Antibody Fv design against a Vibrionaceae metal-binding protein

The starting design is an antibody Fv that sits across helices and loops of a metal-binding protein from Vibrionaceae, with its heavy chain supplying most of the interface. All structures and effects on binding described here come from computation rather than measurement.

Target sequence: MSASIHVHEILNHLKQQPMSEQALAHWVESQWGTEACFHTCSRQALSFSEVLTFLRRRKKIIEEMGTLSVNEARVCNH

Starting design: VH: EVQLVESGGGLVQPGGSLRLSCAASGYTFTNGIIHWVRQAPGKGLEWVGYNRAGVGDQNYNEKFKGRFTISSDKSKNTAYLQMNSLRAEDTAVYYCSRPKSILGAYYWGQGTLVTVSS VL: DIQMTQSPSSLSASVGDRVTITCRASQAIDSYLAWYQQKPGKAPKLLIYSASRLDTGVPSRFSGSGSGTDFTLTISSLQPEDFATYYCQEVSFSSLTFGQGTKVEIK

Residues are numbered sequentially along each chain, not by an antibody scheme. The heavy CDR1 loop surrounds target Glu35 with hydrogen bonds, many from its backbone, and heavy Arg98 adds a salt bridge. Heavy CDR3 lies against the target helix carrying Ala25 and Glu29 and reaches target Phe48. Alongside, the light chain makes polar contacts with target Glu21, Gln22, Thr53 and Arg56. Each step is compared with the working design, the best one up to that point.

Step 1, light D30N, is expected to make little difference. Light Asp30 hydrogen bonds to target Thr53, whereas the uncharged asparagine only grazes target Arg56. The backbone of light Ser92 gains a bond to target Ser49, and heavy Leu103 loses contact with target Phe48. These changes may roughly cancel, and the mutation is not kept.

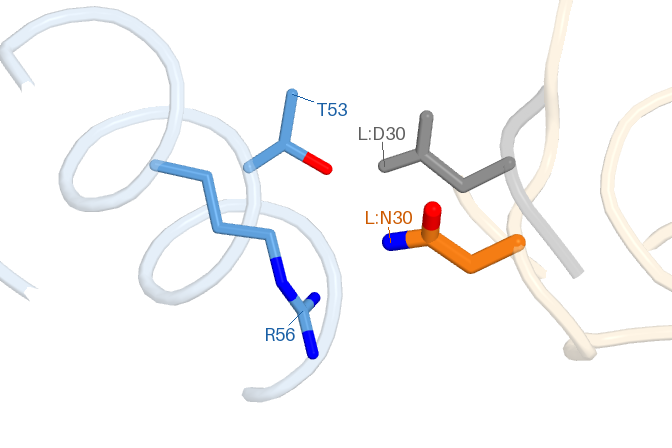
Light D30N near target Thr53 and Arg56, with the old side chain gray, the new one orange and target residues blue. Throughout, dashed lines are the polar contacts of just the one model drawn; the description keeps to bonds found in a majority of the models.

Step 2 combines heavy F29T and K100F, which are expected to hurt badly. Heavy Phe29 and Lys100 only brush target Glu35 and Thr34, respectively, yet the variant cannot be placed reliably on the target. Either residue may support the shape of its loop, but their effects cannot be separated. Both mutations are dropped.

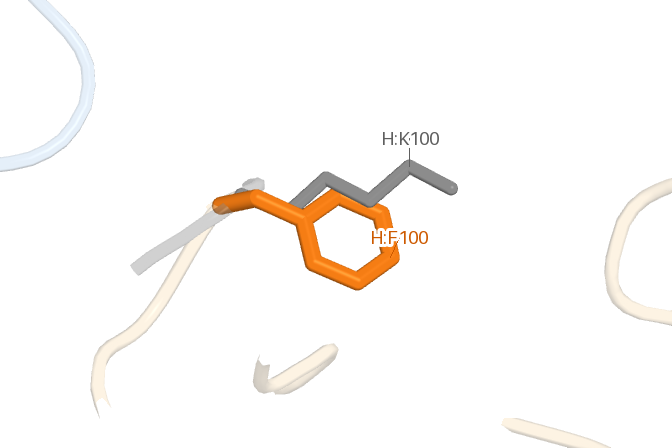
Heavy K100F, with no target residue near enough to draw.

In step 3, light L96W is expected to help. Neither leucine nor tryptophan at this CDR3 position touches the target consistently, so direct contacts do not explain the gain. The larger ring might improve packing between the heavy and light chains. Light Trp96 enters the working design.

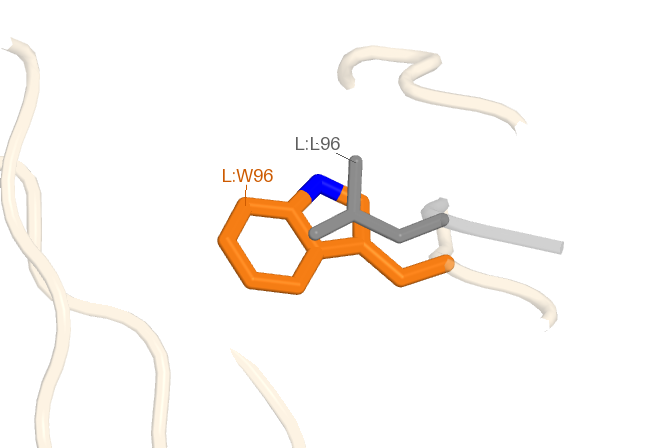
Light L96W, with no target residue in range.

Heavy S101D, in step 4, is expected to hurt severely. Heavy Ser101 in CDR3 hydrogen bonds to target Glu29, and with aspartate there is no dependable model of the complex. A hydroxyl can donate a hydrogen bond to glutamate, while a second carboxylate would probably repel it. Serine stays.

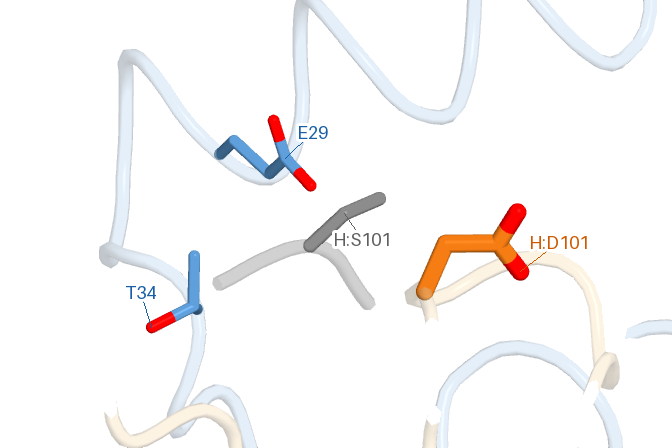
Heavy S101D beside target Glu29 and Thr34.

Step 5 makes heavy I102V, and this is expected to help. The isoleucine rests against target Ala25, Val28, Glu29, Thr34 and Phe48. Valine gives up only Val28 and preserves the backbone hydrogen bond to target Glu29. A shorter side chain that is still branched and hydrophobic may fit this patch more comfortably. Heavy Val102 is carried forward.

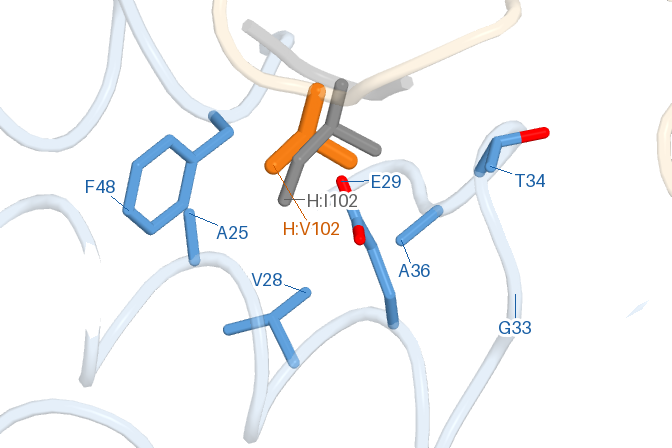
Heavy I102V among target Ala25, Val28, Glu29, Thr34 and Phe48.

No real change is expected from light S95D in step 6. This CDR3 position has no lasting contact with the target as either serine or aspartate, which may be why the added charge is tolerated. The working design keeps serine.

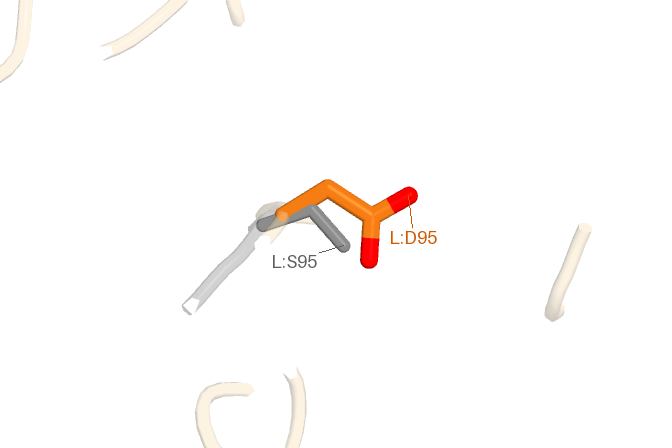
Light S95D, with no target residue close enough to show.

Step 7 pairs heavy Y27Q with heavy L103V and is expected to hurt. Heavy Tyr27 lies against target Glu35 and hydrogen bonds to it, while glutamine bonds to target Thr34 instead. Heavy Leu103 covers target Glu21, Gln22, Ala25 and Phe48, but valine reaches only Phe48. Heavy Phe29 and Asn31 gain packing against target Glu35, though heavy Thr30 loses a bond to it and heavy CDR2 loses contacts with target Cys37 and Ala45. Reduced coverage at either mutated site could be responsible, and neither mutation is kept.

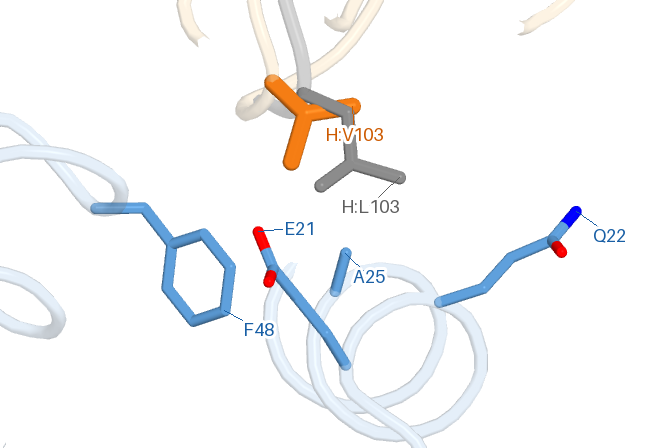
Heavy L103V with target Glu21, Gln22, Ala25 and Phe48.

In step 8, heavy F29Y is expected to be neutral. Both rings make only glancing contact with target Glu35, and the added hydroxyl finds no partner on the target. Tyrosine plausibly fills the same structural role in CDR1, and phenylalanine remains.

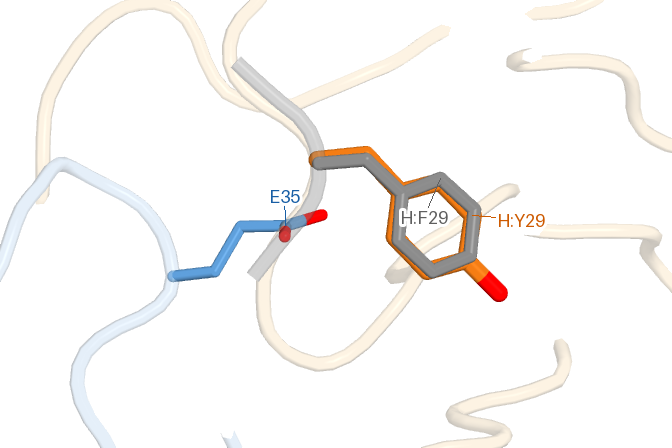
Heavy F29Y near target Glu35.

Heavy T30S, step 9, is expected to neither help nor hurt. Serine retains both the backbone and side-chain hydrogen bonds to target Glu35, suggesting that the threonine methyl group is dispensable. Light Phe93 also comes to rest against target Glu50, without an overall benefit. Threonine is retained.

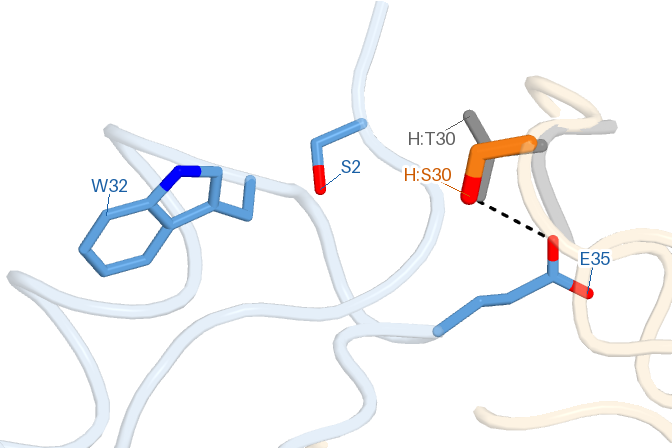
Heavy T30S with target Ser2, Trp32 and Glu35.

Step 10 introduces heavy L103Y and light D30T, a pair expected to hurt greatly. The tyrosine gains a hydrogen bond to target Glu21 but loses the leucine's contact with target Gln22. Light Asp30, which in the working design bonds to target Thr53 and forms a salt bridge with target Arg56, becomes a threonine that just skims target Glu50. The Fv shifts, and heavy CDR1 loses part of its hold on target Glu35. The bulky ring may drive this shift, although the pair cannot establish that. Both are discarded.

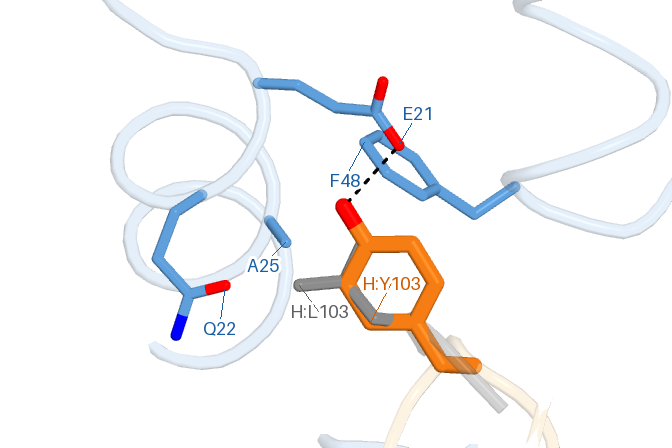
Heavy L103Y beside target Glu21, Gln22, Ala25 and Phe48.

At step 11, heavy I33Y is expected to hurt a great deal. Heavy Ile33 presses against target Glu35 and bonds to it through the backbone. Tyrosine loses both interactions and only brushes target Ser47 and Glu50. Heavy Asn31 also loses its bond to the backbone of target Glu35, and heavy CDR2 comes away from target Cys37. The ring is probably too large for this close fit, so isoleucine stays.

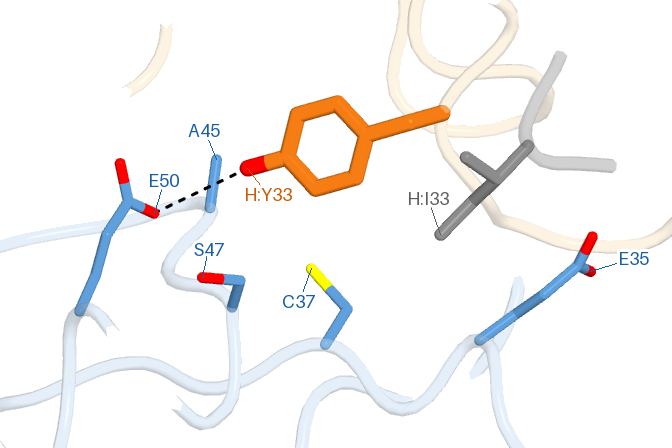
Heavy I33Y with target Glu35, Cys37, Ala45, Ser47 and Glu50.

Step 12 brings light D30N and S92L together, and they are expected to help. Light Asn30 gives up the aspartate's bonds to target Thr53 and Arg56, leaving faint contact with target Glu21 and Arg56. Where light Ser92 grazes target Glu50, leucine forms a backbone hydrogen bond to target Ser49, and the backbone of light Ser94 now bonds to target Glu50. Heavy Val55 and Asp57 gain contact with target Ser4 and Ala45, respectively, while heavy Arg52 and Leu103 lose some packing.

Better seating of light CDR3 may explain the gain. The neutral result of step 1 points toward leucine or the combination, but S92L is not tested alone, and serine makes the same backbone bond in that step. Both mutations join the working design.

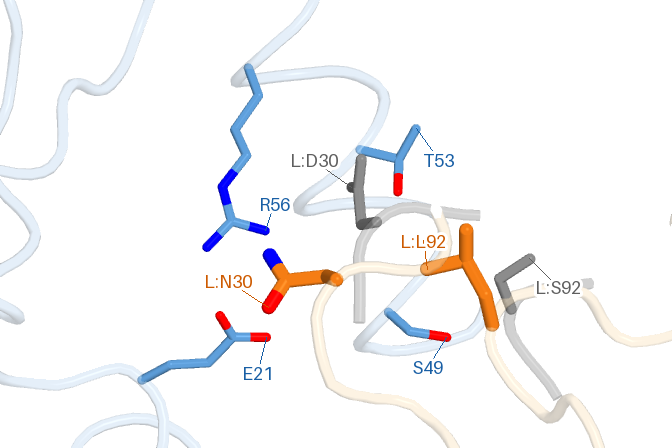
Light S92L and D30N with target Glu21, Ser49, Thr53 and Arg56.

In step 13, heavy I33H with light L92S is expected to hurt sharply. Histidine holds no stable target contact, forfeiting the isoleucine's packing and backbone bond at target Glu35. The restored light Ser92 loses the bond to target Ser49 and only skims target Glu50, to which light Ser94 also loses a bond. Either mutation could account for the loss, and neither is adopted.

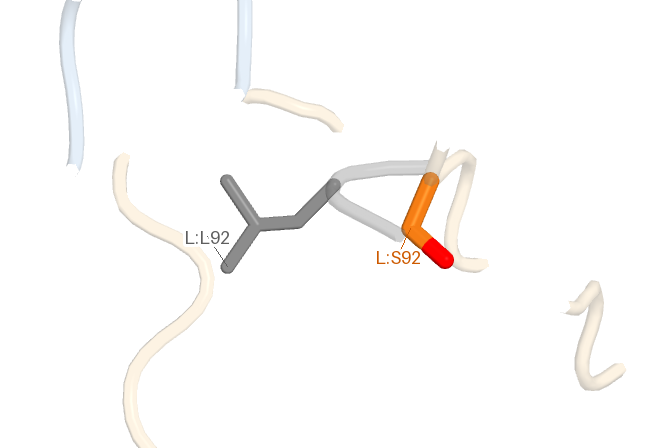
Light L92S, with the old binder overlaid on the new pose and no target residue near enough to draw.

Step 14, heavy V102P, is expected to hurt severely. Valine nestles against target Ala25, Glu29, Thr34 and Phe48 and bonds to Glu29 through its backbone, whereas the proline variant finds no convincing placement. Proline lacks a backbone NH and restricts loop geometry, so it probably removes that bond or distorts CDR3. Valine remains.

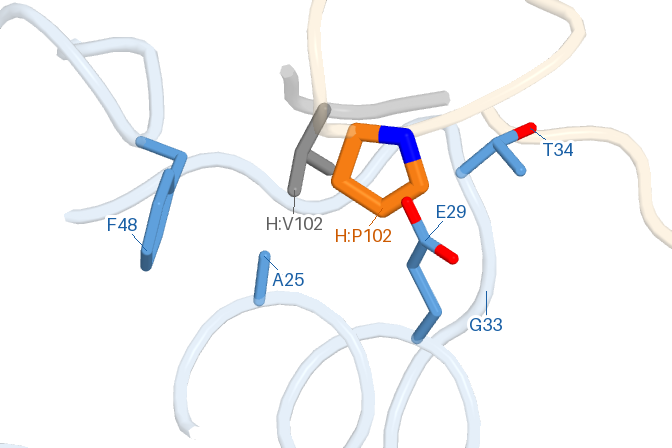
Heavy V102P overlaid on the earlier pose, with target Ala25, Glu29, Thr34 and Phe48.

Light Y32Q in step 15 is expected to hurt substantially. Light Tyr32 in CDR1 hydrogen bonds to target Glu21 and lies against both it and target Ser49, while glutamine scarcely reaches either. Glutamine can form hydrogen bonds too, so the reach and flat surface of the ring seem to matter. Tyrosine is kept.

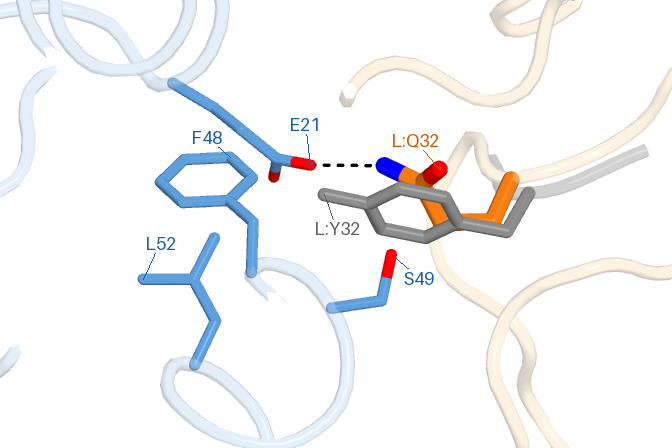
Light Y32Q with target Glu21, Phe48, Ser49 and Leu52.

Step 16 applies heavy S101D to the current working design, where it is again expected to hurt badly. The serine's bond to target Glu29 disappears, aspartate finds no steady partner, and the Fv adopts a different pose. This agrees with the charge repulsion inferred earlier, and the mutation is dropped.

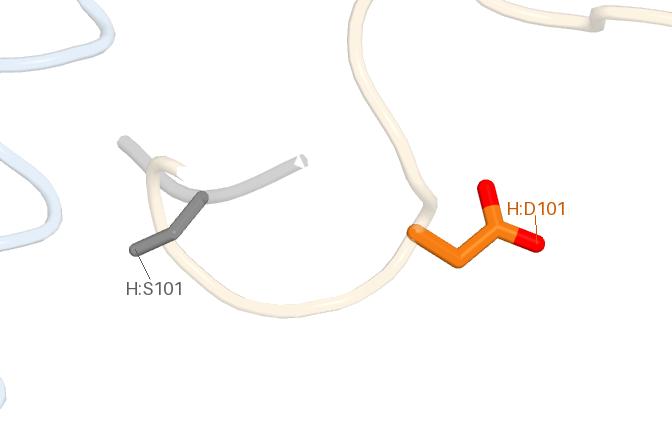
Heavy S101D, with the old binder overlaid on the new pose and no target residue in range.

In step 17, heavy L103D and light F93M are together expected to hurt greatly. Heavy Leu103 rests on target Gln22 and Ala25, and light Phe93 lightly touches target Glu50. The variant has no trustworthy bound arrangement. Placing an acid near target Glu21 and Glu29 at the cost of hydrophobic packing is a plausible cause, though methionine may contribute. The working design is unchanged.

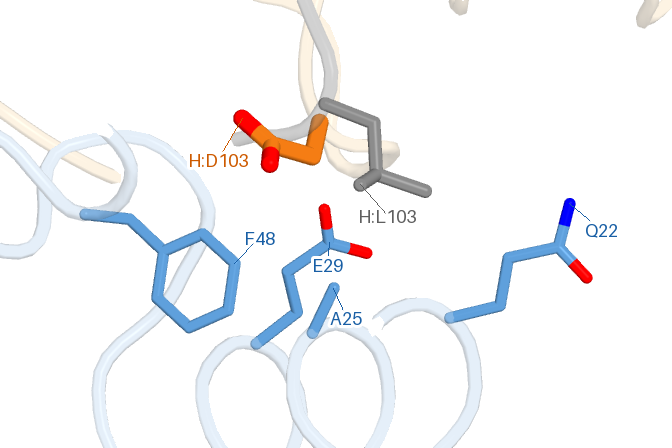
Heavy L103D overlaid on the earlier pose, with target Gln22, Ala25, Glu29 and Phe48.

The best design overall carries heavy I102V and light D30N, S92L and L96W. Together these mutations are expected to help greatly relative to the start, and the interface is predicted with confidence.

Final design: VH: EVQLVESGGGLVQPGGSLRLSCAASGYTFTNGIIHWVRQAPGKGLEWVGYNRAGVGDQNYNEKFKGRFTISSDKSKNTAYLQMNSLRAEDTAVYYCSRPKSVLGAYYWGQGTLVTVSS VL: DIQMTQSPSSLSASVGDRVTITCRASQAINSYLAWYQQKPGKAPKLLIYSASRLDTGVPSRFSGSGSGTDFTLTISSLQPEDFATYYCQEVLFSSWTFGQGTKVEIK

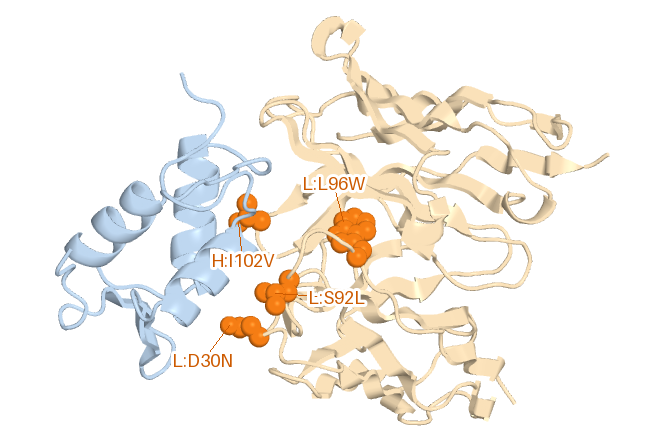
The whole final complex, with the target pale blue, the binder pale orange and side chains that differ from the start as orange spheres.

The predictions favor a binder that meets this target's glutamates with hydrogen bond donors and close packing. Target Glu35 is held by heavy Tyr27, the backbone from heavy Thr30 to Ile33, and the positive charge of heavy Arg98. Either threonine or serine serves at heavy position 30, either phenylalanine or tyrosine at 29, and isoleucine is preferred at 33. Around target Glu29 and Ala25, the favored heavy CDR3 has a small hydroxyl at 101, a compact hydrophobic valine with a free backbone NH at 102, and leucine at 103, although replacements for that leucine appear only in paired mutations.

On the light chain, the predictions favor Tyr32 against target Glu21, with Arg53 contacting target Gln22. They also favor light Asn30 together with Leu92, a CDR3 backbone bonded to target Ser49 and Glu50, and light Trp96 despite its lack of steady target contact. The changes to avoid, by these predictions, are an acid at heavy 101, proline at heavy 102, a bulky ring at heavy 33 and loss of the tyrosine at light 32.